Q: The target is a predicted bacterial endonuclease distantly related to archaeal Holliday junction resolvase.

Target sequence: MSNFELQEKAVKAATRFIERKGYELLEAGWTSPEGTRIDLVANDEDTLVFIDVTATEYGEGGFEGGKVKRSDLEIAAASWLAGNSPDGEIQVRFDIIDMLVVSADRALLRHHINAFSCGVE

Starting nanobody, numbered sequentially: QVQLVESGGGSVQAGGSLRLSCAASGQTSSIFMMGWFRQAPGKEREGVAALVPKVNKTYYADSVKGRFTVSLDNAKNTVYLQMNSLKPEDTALYYCAAAFSLLYYPLSPRSYDYWGQGTQVTVSA

Structure prediction before any mutation:
Amino acid sequence: MSNFELQEKAVKAATRFIERKGYELLEAGWTSPEGTRIDLVANDEDTLVFIDVTATEYGEGGFEGGKVKRSDLEIAAASWLAGNSPDGEIQVRFDIIDMLVVSADRALLRHHINAFSCGVE
Amino acid sequence: QVQLVESGGGSVQAGGSLRLSCAASGQTSSIFMMGWFRQAPGKEREGVAALVPKVNKTYYADSVKGRFTVSLDNAKNTVYLQMNSLKPEDTALYYCAAAFSLLYYPLSPRSYDYWGQGTQVTVSA
Repeated sequence: MSNFELQEKAVKAATRFIERKGYELLEAGWTSPEGTRIDLVANDEDTLVFIDVTATEYGEGGFEGGKVKRSDLEIAAASWLAGNSPDGEIQVRFDIIDMLVVSADRALLRHHINAFSCGVE
Repeated sequence: QVQLVESGGGSVQAGGSLRLSCAASGQTSSIFMMGWFRQAPGKEREGVAALVPKVNKTYYADSVKGRFTVSLDNAKNTVYLQMNSLKPEDTALYYCAAAFSLLYYPLSPRSYDYWGQGTQVTVSA
């Protein structure tokens, strides 16, 4: 499976996961004019969440732990907000969803809420 | 530590223009975004405009869009607010602010870590 196909399937699976948690999906697979990518943008009640989704096949290693620096995701989020400004005050959060694909129909998933406060550099 | 000094406030008749300046000093390389806020007597502080230099993106409150322009002079670490077509309802104490990270949307005062002392803008009818 190509890296693009793996990533696309991972984003779809992550979307189902956050929707089951009660998040409202706003964007999937968005790329800024500057070339920075955001995999998911969603509302968790009154919090706007920007999510980096990573996926690795089991035979290639374990959980990746996240593929972007917090600062890069912040820059991409600023670009998204320039075109999608909310009315009034909204909190912003940055999450990582990390997936390990075990087989064609099985994956392990970890959701790192507010990932930059967990020390991922 | 970041220190912010505003200037350029004053009194003007409706329809006039003013340009505010905010000079930043200290650890300015750590600044993620800068913003302008205002507070009229009896009202809450509200976001007016903001700028994220790294992506050259600007944000404006609907009430000032098309009339106000925020800009940055990187060489001087100075952000400007050009205010045109001023109205009496623009009368307020204007504050410059700086943020090291994006914790709230850019026009929320809760996003900002450092604040200037403010400069008064008064627009008479």

All structures and binding changes here come from a computational model, not from observation.

What does Leu102Phe do in the nanobody's CDR3?

A: It brings a large predicted loss. Leu102 nestles among the target's Ala77, Ala78, Leu81, Val92 and Phe94, while its backbone hydrogen-bonds to Glu74. With phenylalanine, no reliable binding position emerges. This hydrophobic pocket probably suits a branched side chain better than a broad, rigid ring.

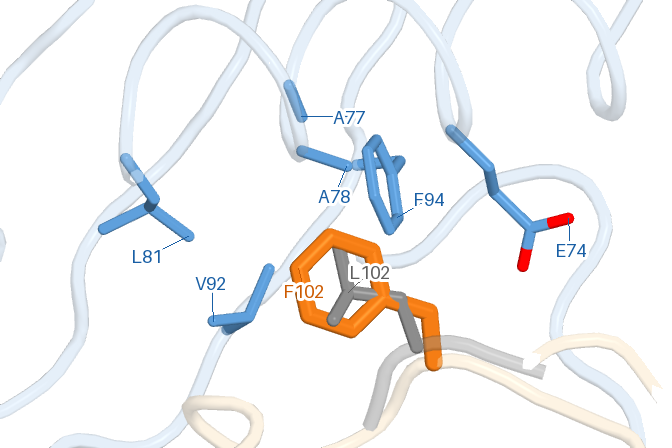
Leu102Phe, with the old side chain gray, the new one orange, and target residues including Leu81, Val92 and Phe94 blue. Here and below, any dashes link polar atoms that lie close in one sampled model; the text counts only contacts that most of the models share.

Q: How about Tyr59Asn in CDR2 with Leu103Ala in CDR3?

A: Computed binding is essentially unchanged. Tyr59 rests on the target's Ala82 and hydrogen-bonds to the Ala78 backbone, whereas asparagine only grazes that area. Ala103 keeps the backbone hydrogen bond to the target's Val92, which needs no particular side chain. Elsewhere, the nanobody's Pro106 meets Leu81, and its Arg110 loses a salt bridge to Glu89. The starting sequence remains the parent.

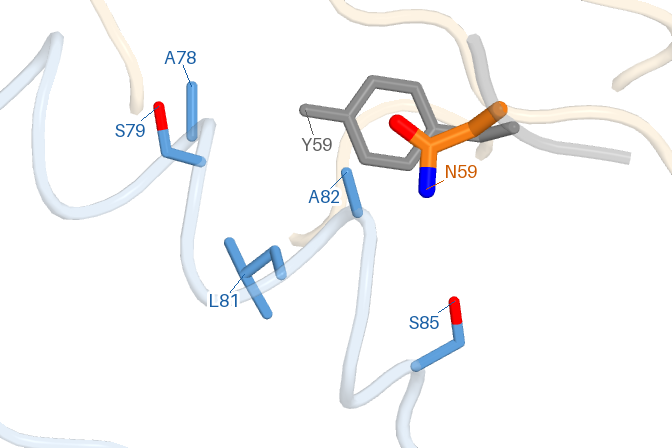
Tyr59Asn beside the target's Ala78, Leu81, Ala82 and Ser85.

Q: And Leu103Met with Tyr104Thr?

A: This design is predicted to bind about as well as the parent sequence, which stays. Met103 also preserves the backbone bond to Val92. Tyr104 covers the target's Ile90 and Gln91, but the smaller threonine reaches only Ile90. The nanobody's Tyr105 loses its backbone bond to Ile90, and its Ser108 no longer lies against Glu89. The contacts don't explain why these losses leave so little mark.

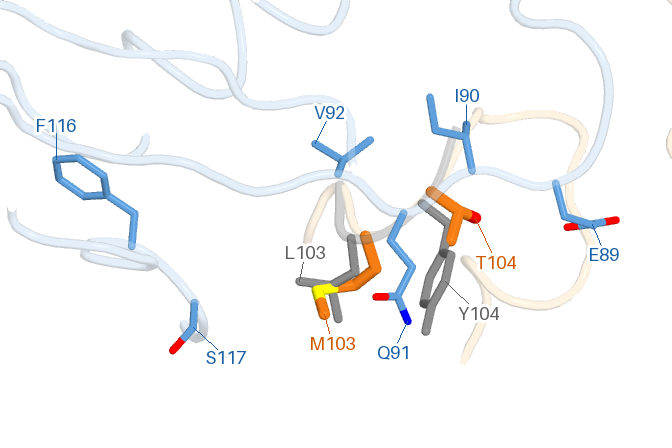
Tyr104Thr and Leu103Met near the target's Ile90, Gln91 and Val92.

Q: What happens with Val55Asp in CDR2?

A: Computed binding goes down sharply. Val55 sits against the target's Glu34 and Ile75, and the aspartate variant cannot be placed with confidence. A carboxylate here would plausibly repel Glu34 and make a poor partner for nonpolar Ile75.

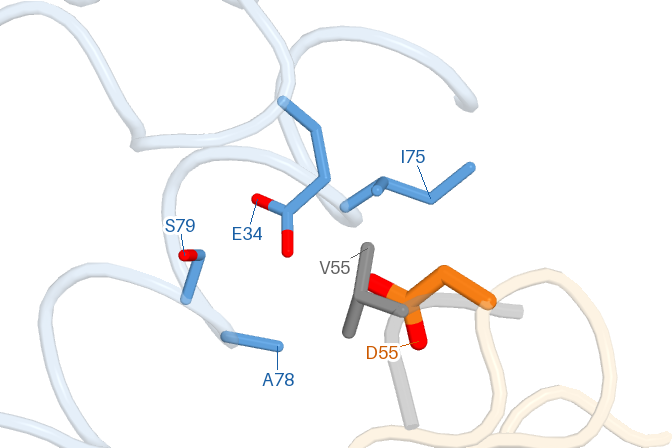
Val55Asp beside the target's Glu34 and Ile75.

Q: What about Ser101Gly in CDR3?

A: It is computed to be strongly unfavorable. Ser101 only brushes the target's Arg70 and Glu74, so lost contacts hardly explain why the variant's placement becomes uncertain. Glycine may loosen the loop just before the nanobody's Leu102.

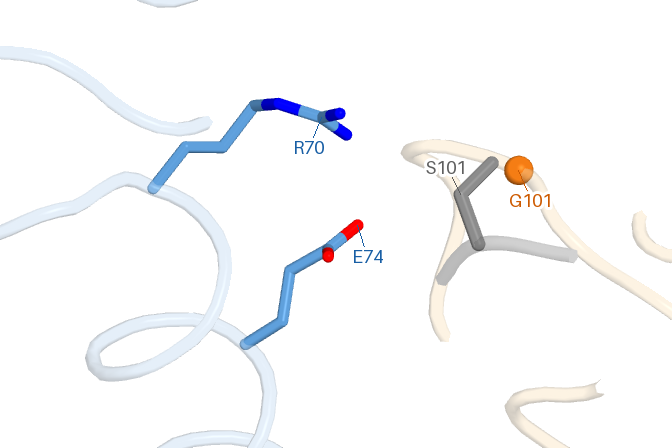
Ser101Gly laid onto the parent's pose, near the target's Arg70 and Glu74.

Q: How does Phe32Met in CDR1 fare?

A: The design is predicted to bind much worse. Phe32 lies across Glu74, Ile75 and Ala78 on a target helix, and with methionine the model finds no dependable arrangement. Methionine is also hydrophobic, so the ring's flat shape and rigidity may be what matter.

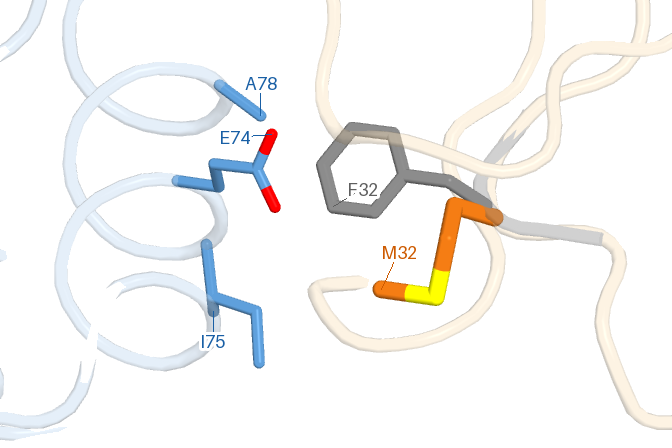
Phe32Met laid onto the parent's pose, against the target's Glu74, Ile75 and Ala78.

Q: What does Tyr59Phe do?

A: Computed binding goes up, and this design becomes the parent sequence. Removing the hydroxyl gives up the hydrogen bond to the target's Ala78, but the ring now leans on Leu81 as well as Ala82. A wholly nonpolar ring seems to suit this patch better than tyrosine or asparagine. The gain comes even though the nanobody's Tyr104 leaves Ile90 and its Arg110 loses the Glu89 salt bridge.

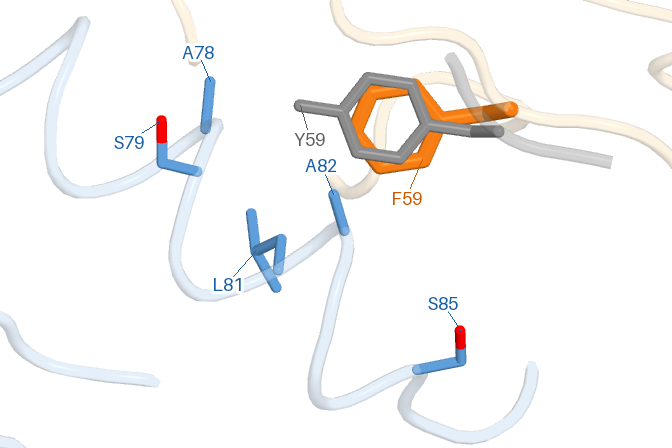
Tyr59Phe beside the target's Ala78, Leu81 and Ala82.

Q: And Phe100His with Ser101His in CDR3?

A: The pair gives a predicted gain, and both mutations enter the parent sequence. Position 100 has no persistent target contact before or after. Where serine just skims the target's Glu74, His101 lies against Arg70 and Glu74 and hydrogen-bonds to the latter. A ring that can donate and accept hydrogen bonds plausibly suits these opposite charges, though neither mutation's share is isolated.

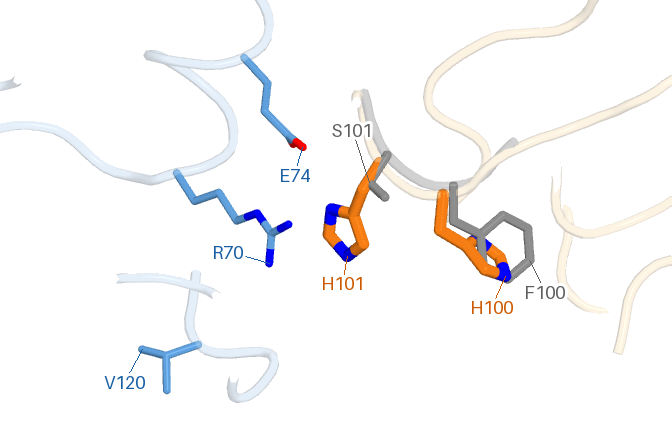
Ser101His and Phe100His, with the target's Arg70, Glu74 and Val120.

Q: What about His101Arg with Asp113Glu, also in CDR3?

A: There is no clear predicted gain or loss, so the parent sequence stands. Arg101 gives up the Glu74 contacts and hydrogen-bonds to the backbone of the target's Phe116. It still touches Arg70, now bringing like charges together, and these effects may offset each other. Neither acid at nanobody position 113 engages the target consistently.

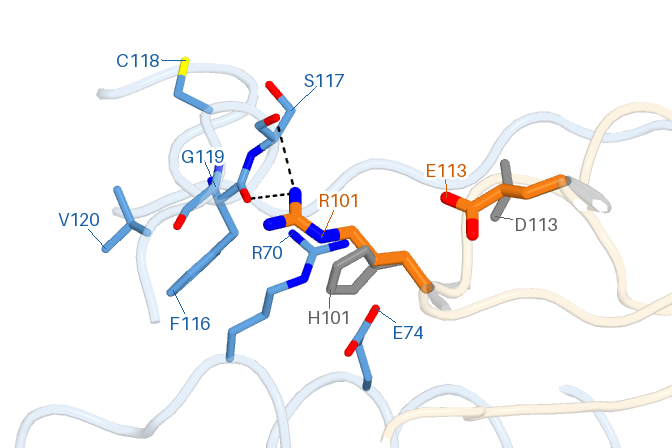
His101Arg and Asp113Glu, with the target's Arg70, Glu74 and Phe116.

Q: How does Ser108Tyr in CDR3 turn out?

A: It is computed to be unfavorable. In the current parent, Ser108 makes only glancing contact with the target's Gly88 and Glu89, while tyrosine presses against Glu89. The added contact doesn't explain the loss, though a bulky ring may sit awkwardly beside this acidic loop.

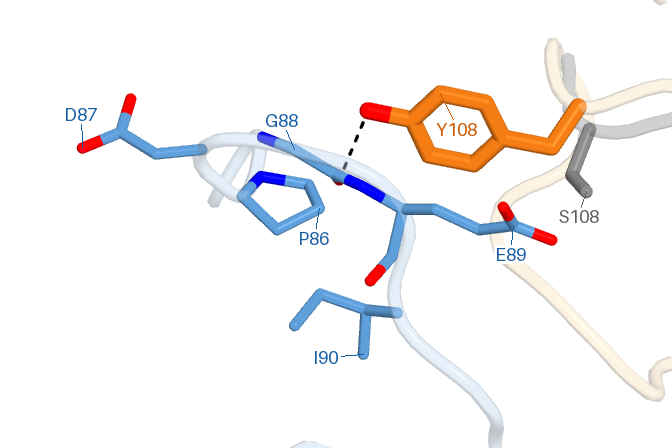
Ser108Tyr beside the target loop containing Gly88 and Glu89.

Q: And Lys54Phe in CDR2?

A: The predicted loss is large. Both side chains touch the target's Ile75, and the nanobody's Arg110 even regains its salt bridge to Glu89, so the contacts offer no explanation. Lysine's charge or flexibility may matter here.

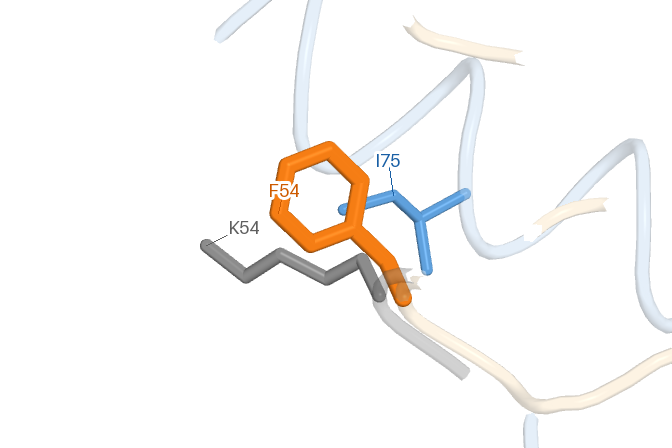
Lys54Phe next to the target's Ile75.

Q: What happens when Phe32Trp is combined with His101Arg?

A: Computed binding goes down steeply. The parent holds the target's Glu74, Ile75 and Ala78 through Phe32, and Arg70 and Glu74 through His101, but the variant has no trustworthy placement. Since Arg101 is tolerated alongside Glu113, tryptophan's bulk is the likelier cause, although this design cannot separate the mutations.

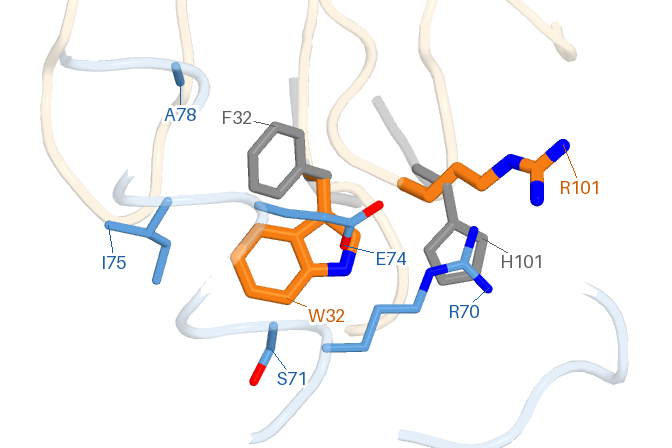
Phe32Trp and His101Arg laid onto the parent's pose, near the target's Arg70, Glu74, Ile75 and Ala78.

Q: What about Phe32His alone?

A: This too is predicted to bind far worse, and how it would sit on the target is uncertain. Histidine keeps a flat ring, but a smaller, more polar one. Taken with methionine and tryptophan, this suggests that the surface around the target's Ile75 and Ala78 prefers a nonpolar ring of phenylalanine's size.

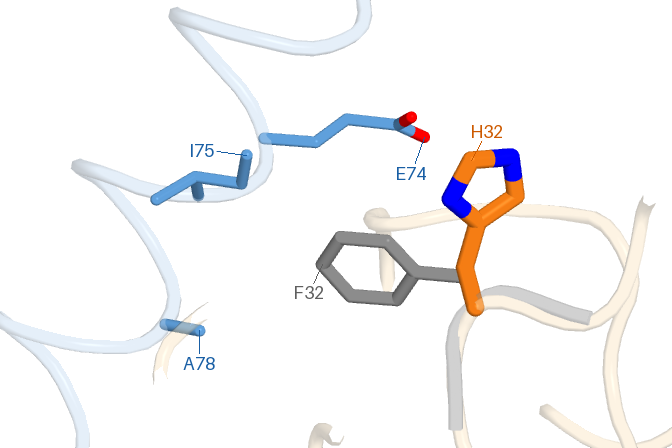
Phe32His laid onto the parent's pose, against the target's Glu74, Ile75 and Ala78.

Q: How does Tyr104Asn fare?

A: It gives a predicted loss. Both residues contact the target's Gln91, so the contacts don't reveal why. Threonine is tolerated here alongside Met103 in an earlier parent, so a ring may not be essential. Asparagine perhaps offers too little nonpolar surface.

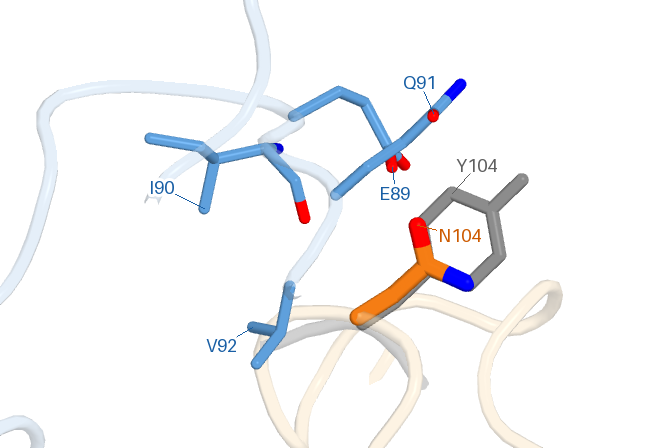
Tyr104Asn near the target's Ile90, Gln91 and Val92.

Q: What does Lys57Ile do in CDR2?

A: It is computed to be favorable and joins the parent sequence. Lys57 lies along the target's Ser79 and Ala82, whereas isoleucine settles against Ala78 and Ser79. A compact hydrophobic group probably suits these small, uncharged residues better than a long, charged one. The nanobody's Phe59 also reaches Ala78 and its His101 gains a hydrogen bond to Arg70, while its Val52 and Lys54 let go of Ala78 and Ile75, respectively.

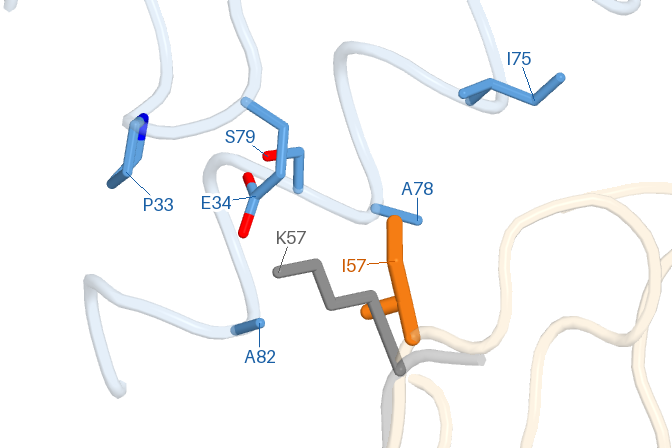
Lys57Ile beside the target's Ala78, Ser79 and Ala82.

Q: And His101Glu?

A: Computed binding goes down, so histidine stays. His101 hydrogen-bonds to both Arg70 and Glu74 of the target. Glutamate forms a salt bridge with Arg70 but brings its negative charge close to Glu74, and the nanobody's Tyr105 picks up contact with Ser85. Like arginine, glutamate meets a like charge here, which may be why neither design improves on histidine.

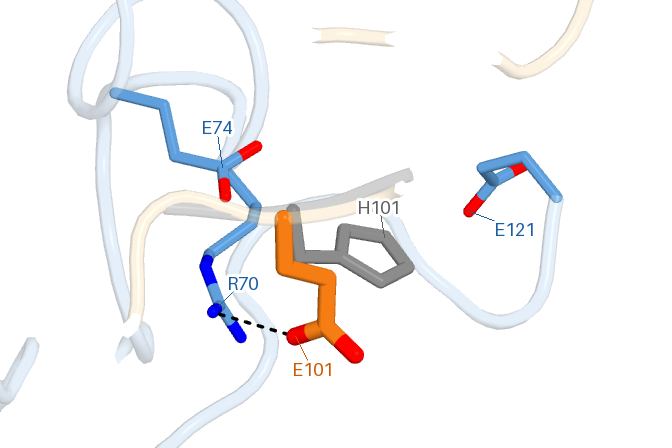
His101Glu near the target's Arg70 and Glu74.

Q: Which design is best overall?

A: The one carrying Lys57Ile, Tyr59Phe, Phe100His and Ser101His. It is predicted to bind far better than the starting nanobody, with a confidently modelled interface.

Final sequence: QVQLVESGGGSVQAGGSLRLSCAASGQTSSIFMMGWFRQAPGKEREGVAALVPKVNITFYADSVKGRFTVSLDNAKNTVYLQMNSLKPEDTALYYCAAAHHLLYYPLSPRSYDYWGQGTQVTVSA

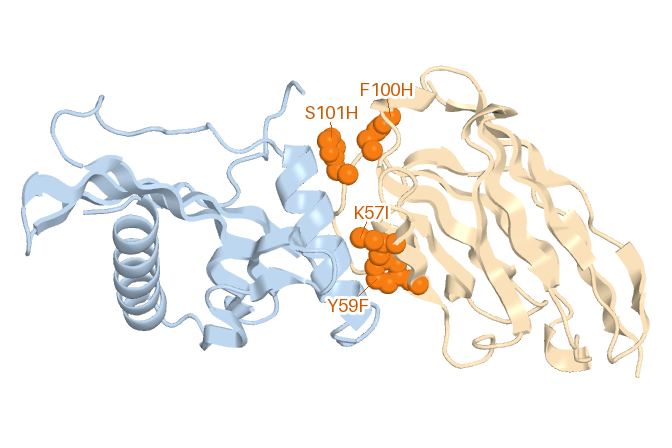
The final complex, with the target pale blue, the nanobody pale orange, and side chains that differ from the start as orange spheres.

Q: What does this target want from a binder?

A: The predictions favor nonpolar side chains of well-matched size along the target helix from Glu74 to Ala82. The binder's Leu102 fills the pocket by Leu81, Val92 and Phe94, Phe32 and Val55 cover Ile75, and Ile57 and Phe59 together span Ala78, Ser79, Leu81 and Ala82. At binder position 101, they favor histidine, which can hydrogen-bond to both Arg70 and Glu74.

The CDR3 backbone at positions 103 and 105 pairs with the target's Val92 and Ile90, and the side chain at 103 appears flexible in identity. Beside this pairing, the predictions support keeping Tyr104 against Gln91 and a small, polar Ser108 at Glu89. The salt bridge from the binder's Arg110 seems dispensable.

In the binder, they argue against replacing Phe32, putting phenylalanine at 54 or 102, and using aspartate at 55, glycine or glutamate at 101, asparagine at 104 or tyrosine at 108.